# Reading a nanobody interface on a YopX family protein

The surface this nanobody covers on its target, a YopX family protein from Dorea longicatena, combines a stretch of beta strand, neighbouring loops and a short helical region. Much of it is hydrophobic, with acidic side chains scattered around it.

Target sequence: MDREILFKAKHEHVVVANKDLEGQWVEGLLWDEDYIYSKDLECEMLIDKNTICAYTGLHDKNGKRIWENDILMCHDNPKDLVKAVFGEFNVIEVESEEVIDSVIGWHYEVIPTDALSKCEPFCYSMPLTDTYIMLNEMEVIGNIFDDPELLEERDRKDERMEETERI

Starting nanobody: QVQLQESGGGLVQAGGSLRLSCAASGSISSIDIMGWYRQAPGKEREFVAAIDFGGYSHYADSVKGRFTISRDNAKNTVYLQMNSLKPEDTAVYYCAVWDPFSDEPDYWGQGTQVTVSS

Co-folded model of the target and the binder:
């Protein structure tokens, strides 16, 4: 289990000759508000502060590191997507459905990709842990910065969303 | 404080089926995981299956395709449907509940014997 305190963020370039390098991810130690120190490159790299993502200390089912704001696919189902986040979430007593506690930590939030993903049990935040990664067979497939289209609600069955005026 | 009571064990011939139940008393939270372990004579206790609050499940390779775990949240009960039973499935089956932040179960049942004769 990784216990390193690591961040990643998108590199900012102002040099005209390096336009093709703009937006590449850099990983390392957060330094000042605007830099990441890369051990691999042994230098400080200017970054876009709005893209700073903390490392969760966890790996997906394939051994890939999981970062804040990563998008994870569950059970090889492209309609079953979650986002890795850090913060406070509620714990519910199962029989009563009443809030009984609150936890601060890494958890995942369901990305509402269709009408079913907005329903119980997909309405609840769950802790992001090795056990939950295993249960859900989680795989990193993107992040909110590189893959914003994955956050859009859409009918993955053709055009059914517009026609579910239903009935 | 959670207490677990297994039922449904017994003697069955190879190829047969059994359904185990585990009723939990006490407060089960939405982040707790429920599941089954088993222990054959002379062997260490081994994982069989687990299920979360939302019904997502995971199985040991040795039972995948033959066993099905399910749960009824209103009754705080988890089930293990065991099909195509083999003599090597003979064991004491334990219901377990654990906090997802722990690496191992916090609560165990007393176990129910499953015996599969050839």

All structures and binding effects described here come from computational prediction, and none is a laboratory measurement. Residues are numbered sequentially along each chain, without an antibody numbering scheme.

At the start, the binder's CDR1 loop lies along target residues Val91 to Val94 and reaches Pro127 and Tyr132. CDR2 covers target residues including His75, Asp80, Tyr124 and Leu135, while CDR3 rests on Pro127, Thr129 and Tyr132. Each variant is built on the best design so far and compared with it.

## Ala50→Trp

Carrying Ala50→Trp, the binder is predicted to hold the target about as well as the starting design does. The small CDR2 alanine only grazes target Leu135, whereas tryptophan lies against both Leu135 and Asn136. However, binder Asp52 and His58 lose their packing on the target's helical region, so the new contacts may simply replace old ones. Alanine stays.

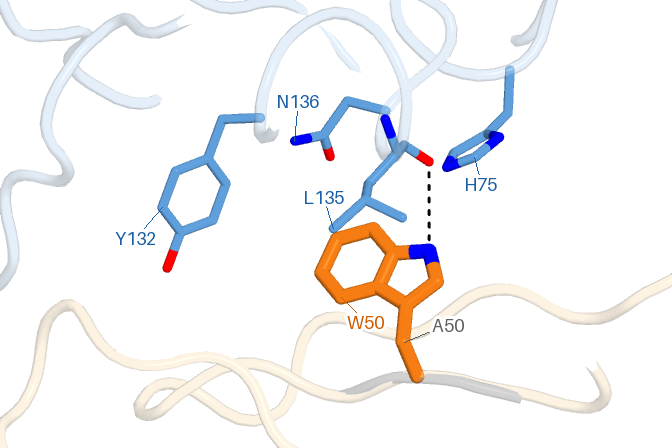
Ala50→Trp near target Leu135 and Asn136, with the old binder overlaid on the new pose, the old side chain gray, the new one orange and target residues blue. The close-ups each come from a single predicted structure, whose polar contacts are dashed; the discussion ignores those that don't recur across predictions.

## Tyr56→Ser

Against the starting design, Tyr56→Ser comes out stronger in the prediction. This CDR2 tyrosine packs against target His75, Asp80 and Asn136 and hydrogen bonds to Asp80. Serine keeps only a hydrogen bond to Asn136. Those contacts alone do not explain the gain, though the ring may fit this polar spot awkwardly. Ser56 is carried forward.

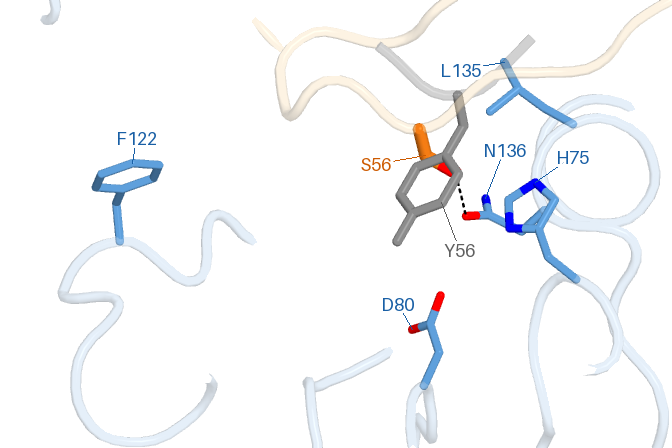
Tyr56→Ser beside target His75, Asp80 and Asn136.

## Ser30→Asn, His58→Glu and Asp103→Asn

This triple variant should bind far less avidly than the best design so far, and the prediction finds no reliable placement for it. Beforehand, binder Ser30 hydrogen bonds to the backbone of target Ile92, His58 hydrogen bonds to target Glu137, and Asp103 makes no lasting contact. A glutamate at 58 could repel Glu137, but without a trustworthy structure that is conjecture. None of the three is kept.

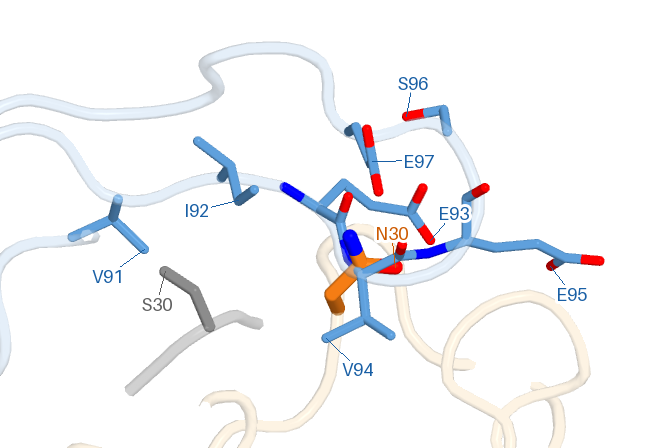
Ser30→Asn near target Val91, Ile92 and Glu93, with the variant overlaid on the earlier design's pose.

## Ser29→His, Ser30→Tyr and Ser102→Tyr

The predicted effect of these substitutions is weaker binding. Binder His29 and Tyr102 find no stable partners. Tyr30 leans on target Val91 and Ile100 but gives up serine's hydrogen bonds to Ile92. The binder shifts, and its Ile28 loses a backbone hydrogen bond to target Val94. Losing this strand-like pairing plausibly costs more than the new packing repays, and the variant is dropped.

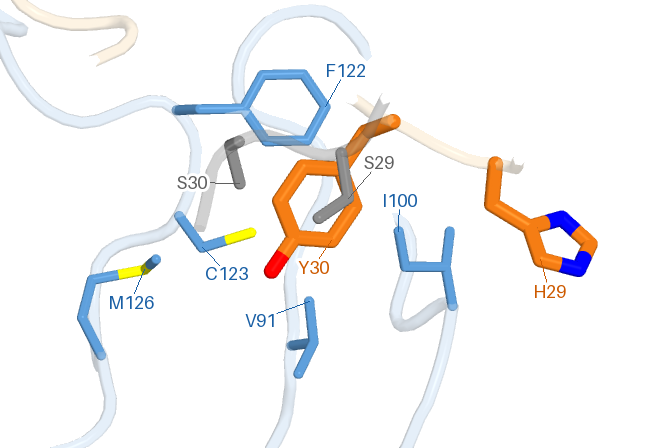
Ser30→Tyr and Ser29→His near target Val91 and Ile100, with the old binder overlaid on the new pose.

## Ser27→Gly, Ser30→Tyr and Ile51→Thr

For this combination, the computed verdict is a loss of binding. Binder Gly27 gives up a faint contact with target Glu93, and Thr51 brushes target Leu135 much as isoleucine does. Tyr30 again settles on target Val91 and Ile100, the binder again moves, and the backbone bonds to Ile92 and Val94 disappear. The repetition points to Tyr30, although it is never tested alone. The set is discarded.

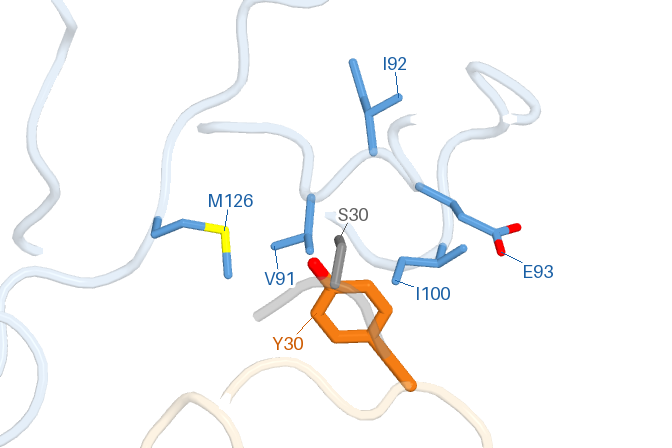
Ser30→Tyr near target Val91, Ile92 and Ile100, with the old binder overlaid on the new pose.

## Asp52→Glu, Pro100→Leu and Phe101→Asn

Swapping these in is expected to leave a far weaker binder. In CDR3, Pro100 packs on target Pro127 and Tyr132 while its backbone bonds to Thr129 and Thr131. Leucine loses those bonds and reaches toward Val91. Binder Asn101 keeps only target Pro127, and Glu52 only Tyr132. The pose shifts and CDR1 loses its backbone pairing too, suggesting that the rigid proline and its aromatic neighbour help seat the whole binder. Nothing is retained.

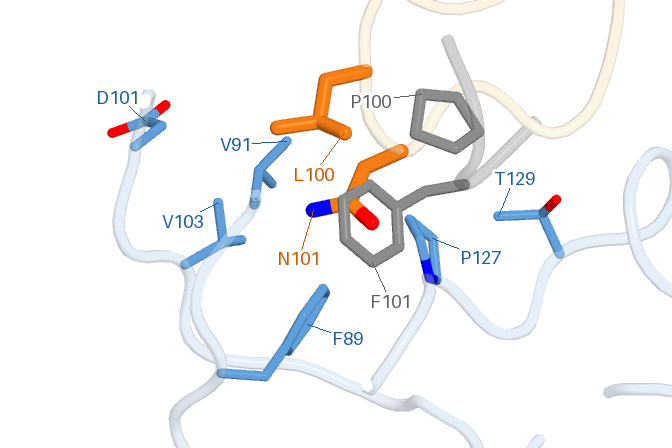
Pro100→Leu and Phe101→Asn near target Val91, Pro127 and Thr129, with the old binder overlaid on the new pose.

## Ile28→Phe, Ile31→Tyr and His58→Val

With these three substitutions, the modelled interaction is much weaker than that of the best design so far. Binder Phe28 preserves isoleucine's contacts with target Val94. Tyr31 adds packing on target Phe89 and Met126, plus a hydrogen bond to the Asn90 backbone. Val58 keeps target Leu135 but loses Met134 and the bond to Glu137. That loss may matter, but no single substitution can be blamed, and all are set aside.

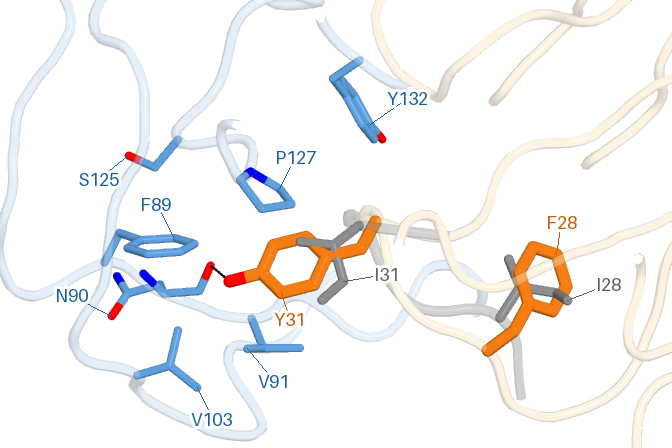
Ile31→Tyr and Ile28→Phe, with target Phe89, Asn90, Val91 and Pro127.

## Ser27→Arg, Ile31→Trp and Pro100→Tyr

Compared with the best design so far, this variant is predicted to be far weaker. Binder Arg27 gains packing on target Glu93 and Ile100, and Trp31 spreads beyond Val91 and Pro127 to Phe89, Asn90 and Val103. Tyr100, however, loses proline's backbone bonds to target Thr129 and Thr131. Removing the proline is again a plausible cause, though tryptophan could also be too bulky. The variant is not kept.

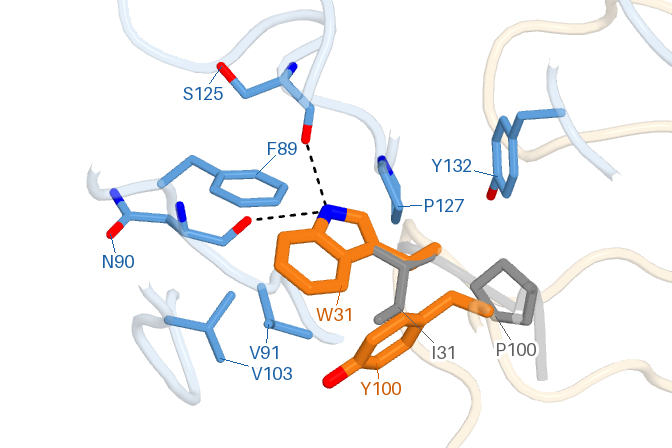
Ile31→Trp and Pro100→Tyr, with target Phe89, Val91, Pro127 and Tyr132.

## Ile28→Phe, Ile33→Phe and Ser56→Leu

This mutant is expected to bind much less tightly. Here binder Phe28 loses hold of target Val94, and Leu56 cannot make serine's hydrogen bond to target Asn136. Phe33 meets the same target residues as isoleucine (Thr131, Tyr132 and Leu135), perhaps with more bulk than fits. A new salt bridge from binder Lys64 to target Glu137 apparently does not compensate. The design stays unchanged.

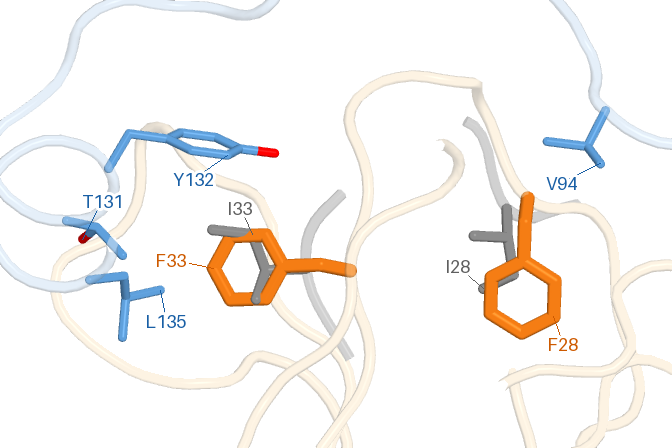
Ile33→Phe and Ile28→Phe, with target Val94, Thr131, Tyr132 and Leu135.

## Ser29→Leu

The computed effect of Ser29→Leu on binding is close to nil. Serine in this CDR1 position only skims the target, while leucine rests on Val91, Glu93 and Ile100. There seems to be room for a hydrophobic side chain but little reward for it, so serine stays.

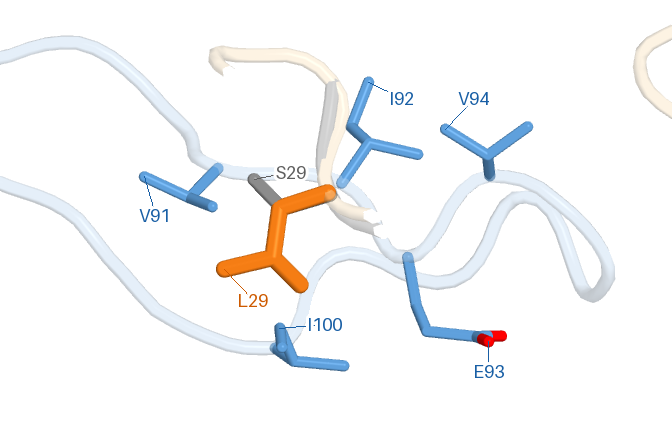
Ser29→Leu beside target Val91, Glu93 and Ile100.

## Ser29→Leu, Ile31→Phe and Asp52→Gly

The prediction for this trio is a gain in binding. Binder Leu29 lies on target Val91 and Glu93. Phe31 keeps isoleucine's contacts and extends to target Phe89, Asn90 and Val103, a largely hydrophobic patch that suits an aromatic ring. Gly52 gives up aspartate's packing on target Tyr132 and Leu135, but also removes a negative charge facing an acidic protein. Since Leu29 alone changes little, the gain probably involves Phe31, Gly52 or both. All three are carried forward.

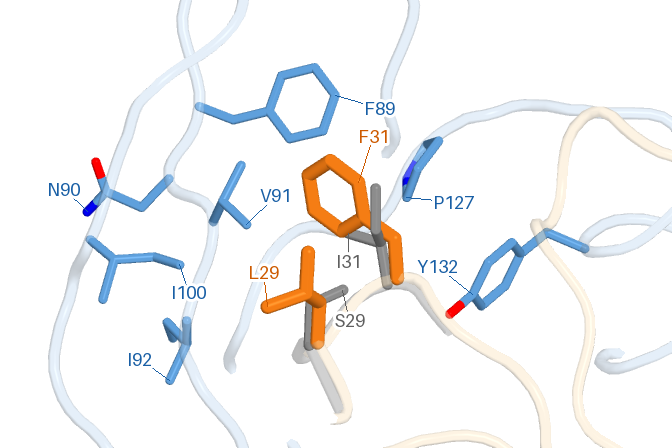
Ile31→Phe and Ser29→Leu, with target Phe89, Val91 and Pro127.

## Ser30→Arg

Swapping in Ser30→Arg should leave the binder about equally good, according to the prediction. Arginine loses serine's side-chain bond to target Ile92 and the contacts with Met126 and Tyr132, but gains packing on Tyr124. Unlike tyrosine, it preserves the backbone-to-backbone bond with Ile92, which may be why it is tolerated. The substitution is not adopted here.

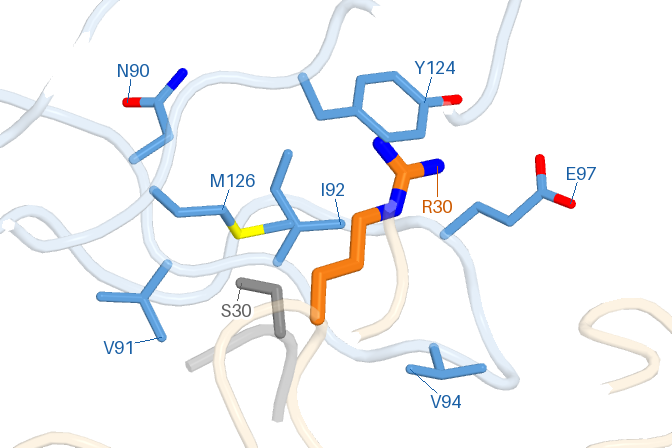
Ser30→Arg beside target Ile92, Tyr124 and Met126.

## Phe31→Asn, Ser56→Tyr and Ser57→Thr

Carrying these substitutions, the binder forms a far weaker predicted interaction. Its small, polar Asn31 still reaches target Pro127 and Tyr132 but abandons Phe89, Asn90, Val91 and Val103. Tyr56 recovers its bond to target Asp80, and Thr57 keeps serine's backbone bond to target His75. Uncovering the hydrophobic patch and restoring a tyrosine that earlier fared worse than serine probably both contribute. The variant is dropped.

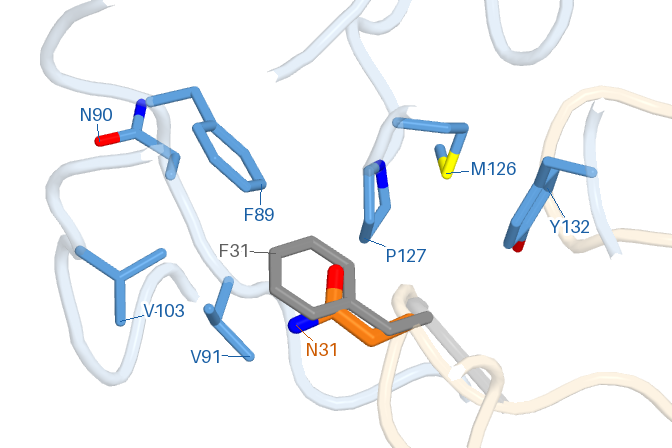
Phe31→Asn near target Phe89, Val91, Val103 and Pro127.

## Ser30→Arg, Ile33→Val and Ser56→Arg

Set against the best design so far, this combination is computed to be stronger. Binder Arg30 behaves as it does alone, and the smaller Val33 still covers target Thr131, Tyr132 and Leu135. Arg56 replaces serine's hydrogen bond to target Asn136 with a salt bridge to Asp80, a hydrogen bond to the Phe122 backbone, and packing on His75, Phe122 and Asn136. That charge pairing is the likeliest source of the gain, although it is not separated from Val33. All three are carried forward.

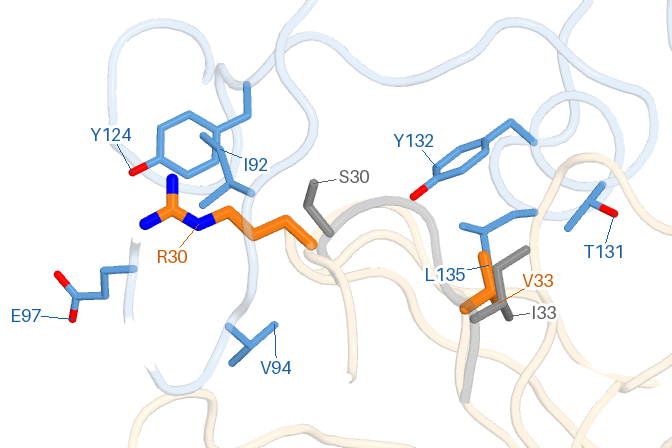
Ser30→Arg and Ile33→Val, with target Ile92, Tyr124, Tyr132 and Leu135.

## Phe31→Val, Arg56→Ile and Ser102→Leu

In the model, this mutant binds less avidly than the best design so far. Binder Val31 no longer reaches target Phe89 or Val91. Ile56 packs on target Leu135 and Asn136 but cannot replace arginine's bonds to Asp80 and Phe122. Leu102 hardly meets target Thr131, just like serine. Either of the first two substitutions could explain the decline, and none is kept.

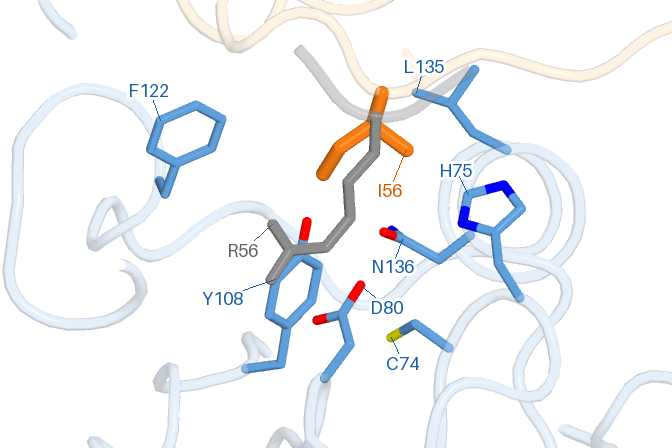
Arg56→Ile among target Asp80, Phe122, Leu135 and Asn136.

## Ser27→Asn

Ser27→Asn has no clear effect on predicted binding. The CDR1 serine hydrogen bonds to target Glu93, whereas asparagine only brushes it. The bond seems to add little, perhaps because water competes for it at the edge of the interface. Serine stays.

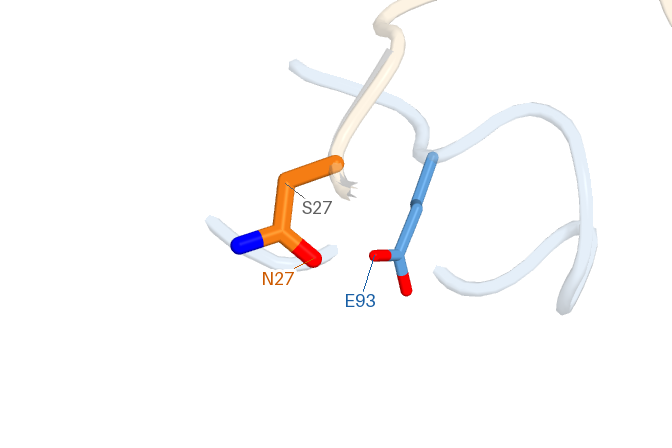
Ser27→Asn beside target Glu93.

## Leu29→Phe

For Leu29→Phe, the computed verdict is essentially no change. Phenylalanine keeps leucine's packing on target Val91 and Glu93 and adds Ile92 and Ile100. Once again, extra hydrophobic contact at this position seems to earn little, and leucine stays.

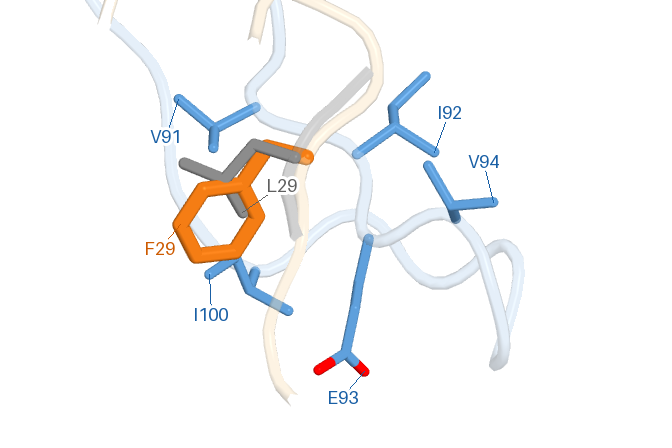
Leu29→Phe beside target Val91, Ile92, Glu93 and Ile100.

## The resulting design and what the target wants

The best design overall differs from the start by Ser29→Leu, Ser30→Arg, Ile31→Phe, Ile33→Val, Asp52→Gly and Tyr56→Arg. It is predicted to bind far better than the starting nanobody, with a confidently modelled interface.

Final nanobody: QVQLQESGGGLVQAGGSLRLSCAASGSILRFDVMGWYRQAPGKEREFVAAIGFGGRSHYADSVKGRFTISRDNAKNTVYLQMNSLKPEDTAVYYCAVWDPFSDEPDYWGQGTQVTVSS

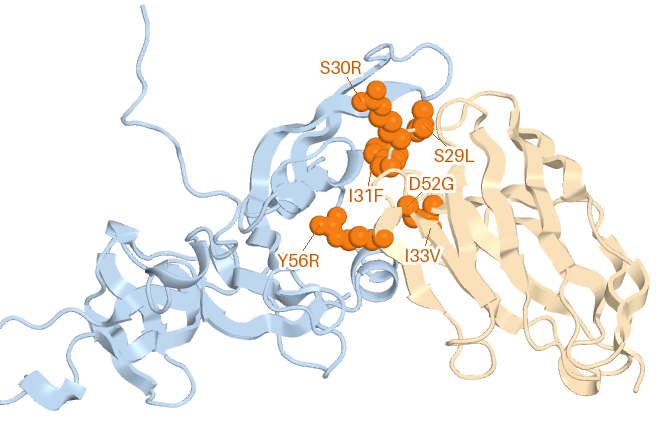
The whole final complex, with the target pale blue, the binder pale orange and the side chains that differ from the start shown as orange spheres.

The predictions favor a CDR1 whose backbone pairs with the target, through binder positions 28 and 30 bonding to target Val94 and Ile92. Isoleucine at 28 and serine or arginine at 30 support this, while binder positions 27 and 29 look permissive. They also favor phenylalanine at binder position 31, over target Phe89, Val91 and Pro127, and a compact aliphatic residue at 33, against Tyr132 and Leu135.

In CDR2, the favored design has glycine at 52, Phe53 on target Val94 and Tyr124, arginine at 56 paired with target Asp80, and His58 bonded to target Glu137. In CDR3, it keeps Pro100 and Phe101 against the target's stretch from Pro127 to Tyr132.

The predictions argue against tyrosine at binder position 56. More tentatively, because these substitutions only appear in groups, they disfavor phenylalanine at 28 or 33, tyrosine or asparagine at 30, small residues or tyrosine or tryptophan at 31, aliphatic residues at 56, and replacing His58 or Pro100. Extra packing alone is a poor guide on this surface, especially when it comes at the cost of backbone hydrogen bonds.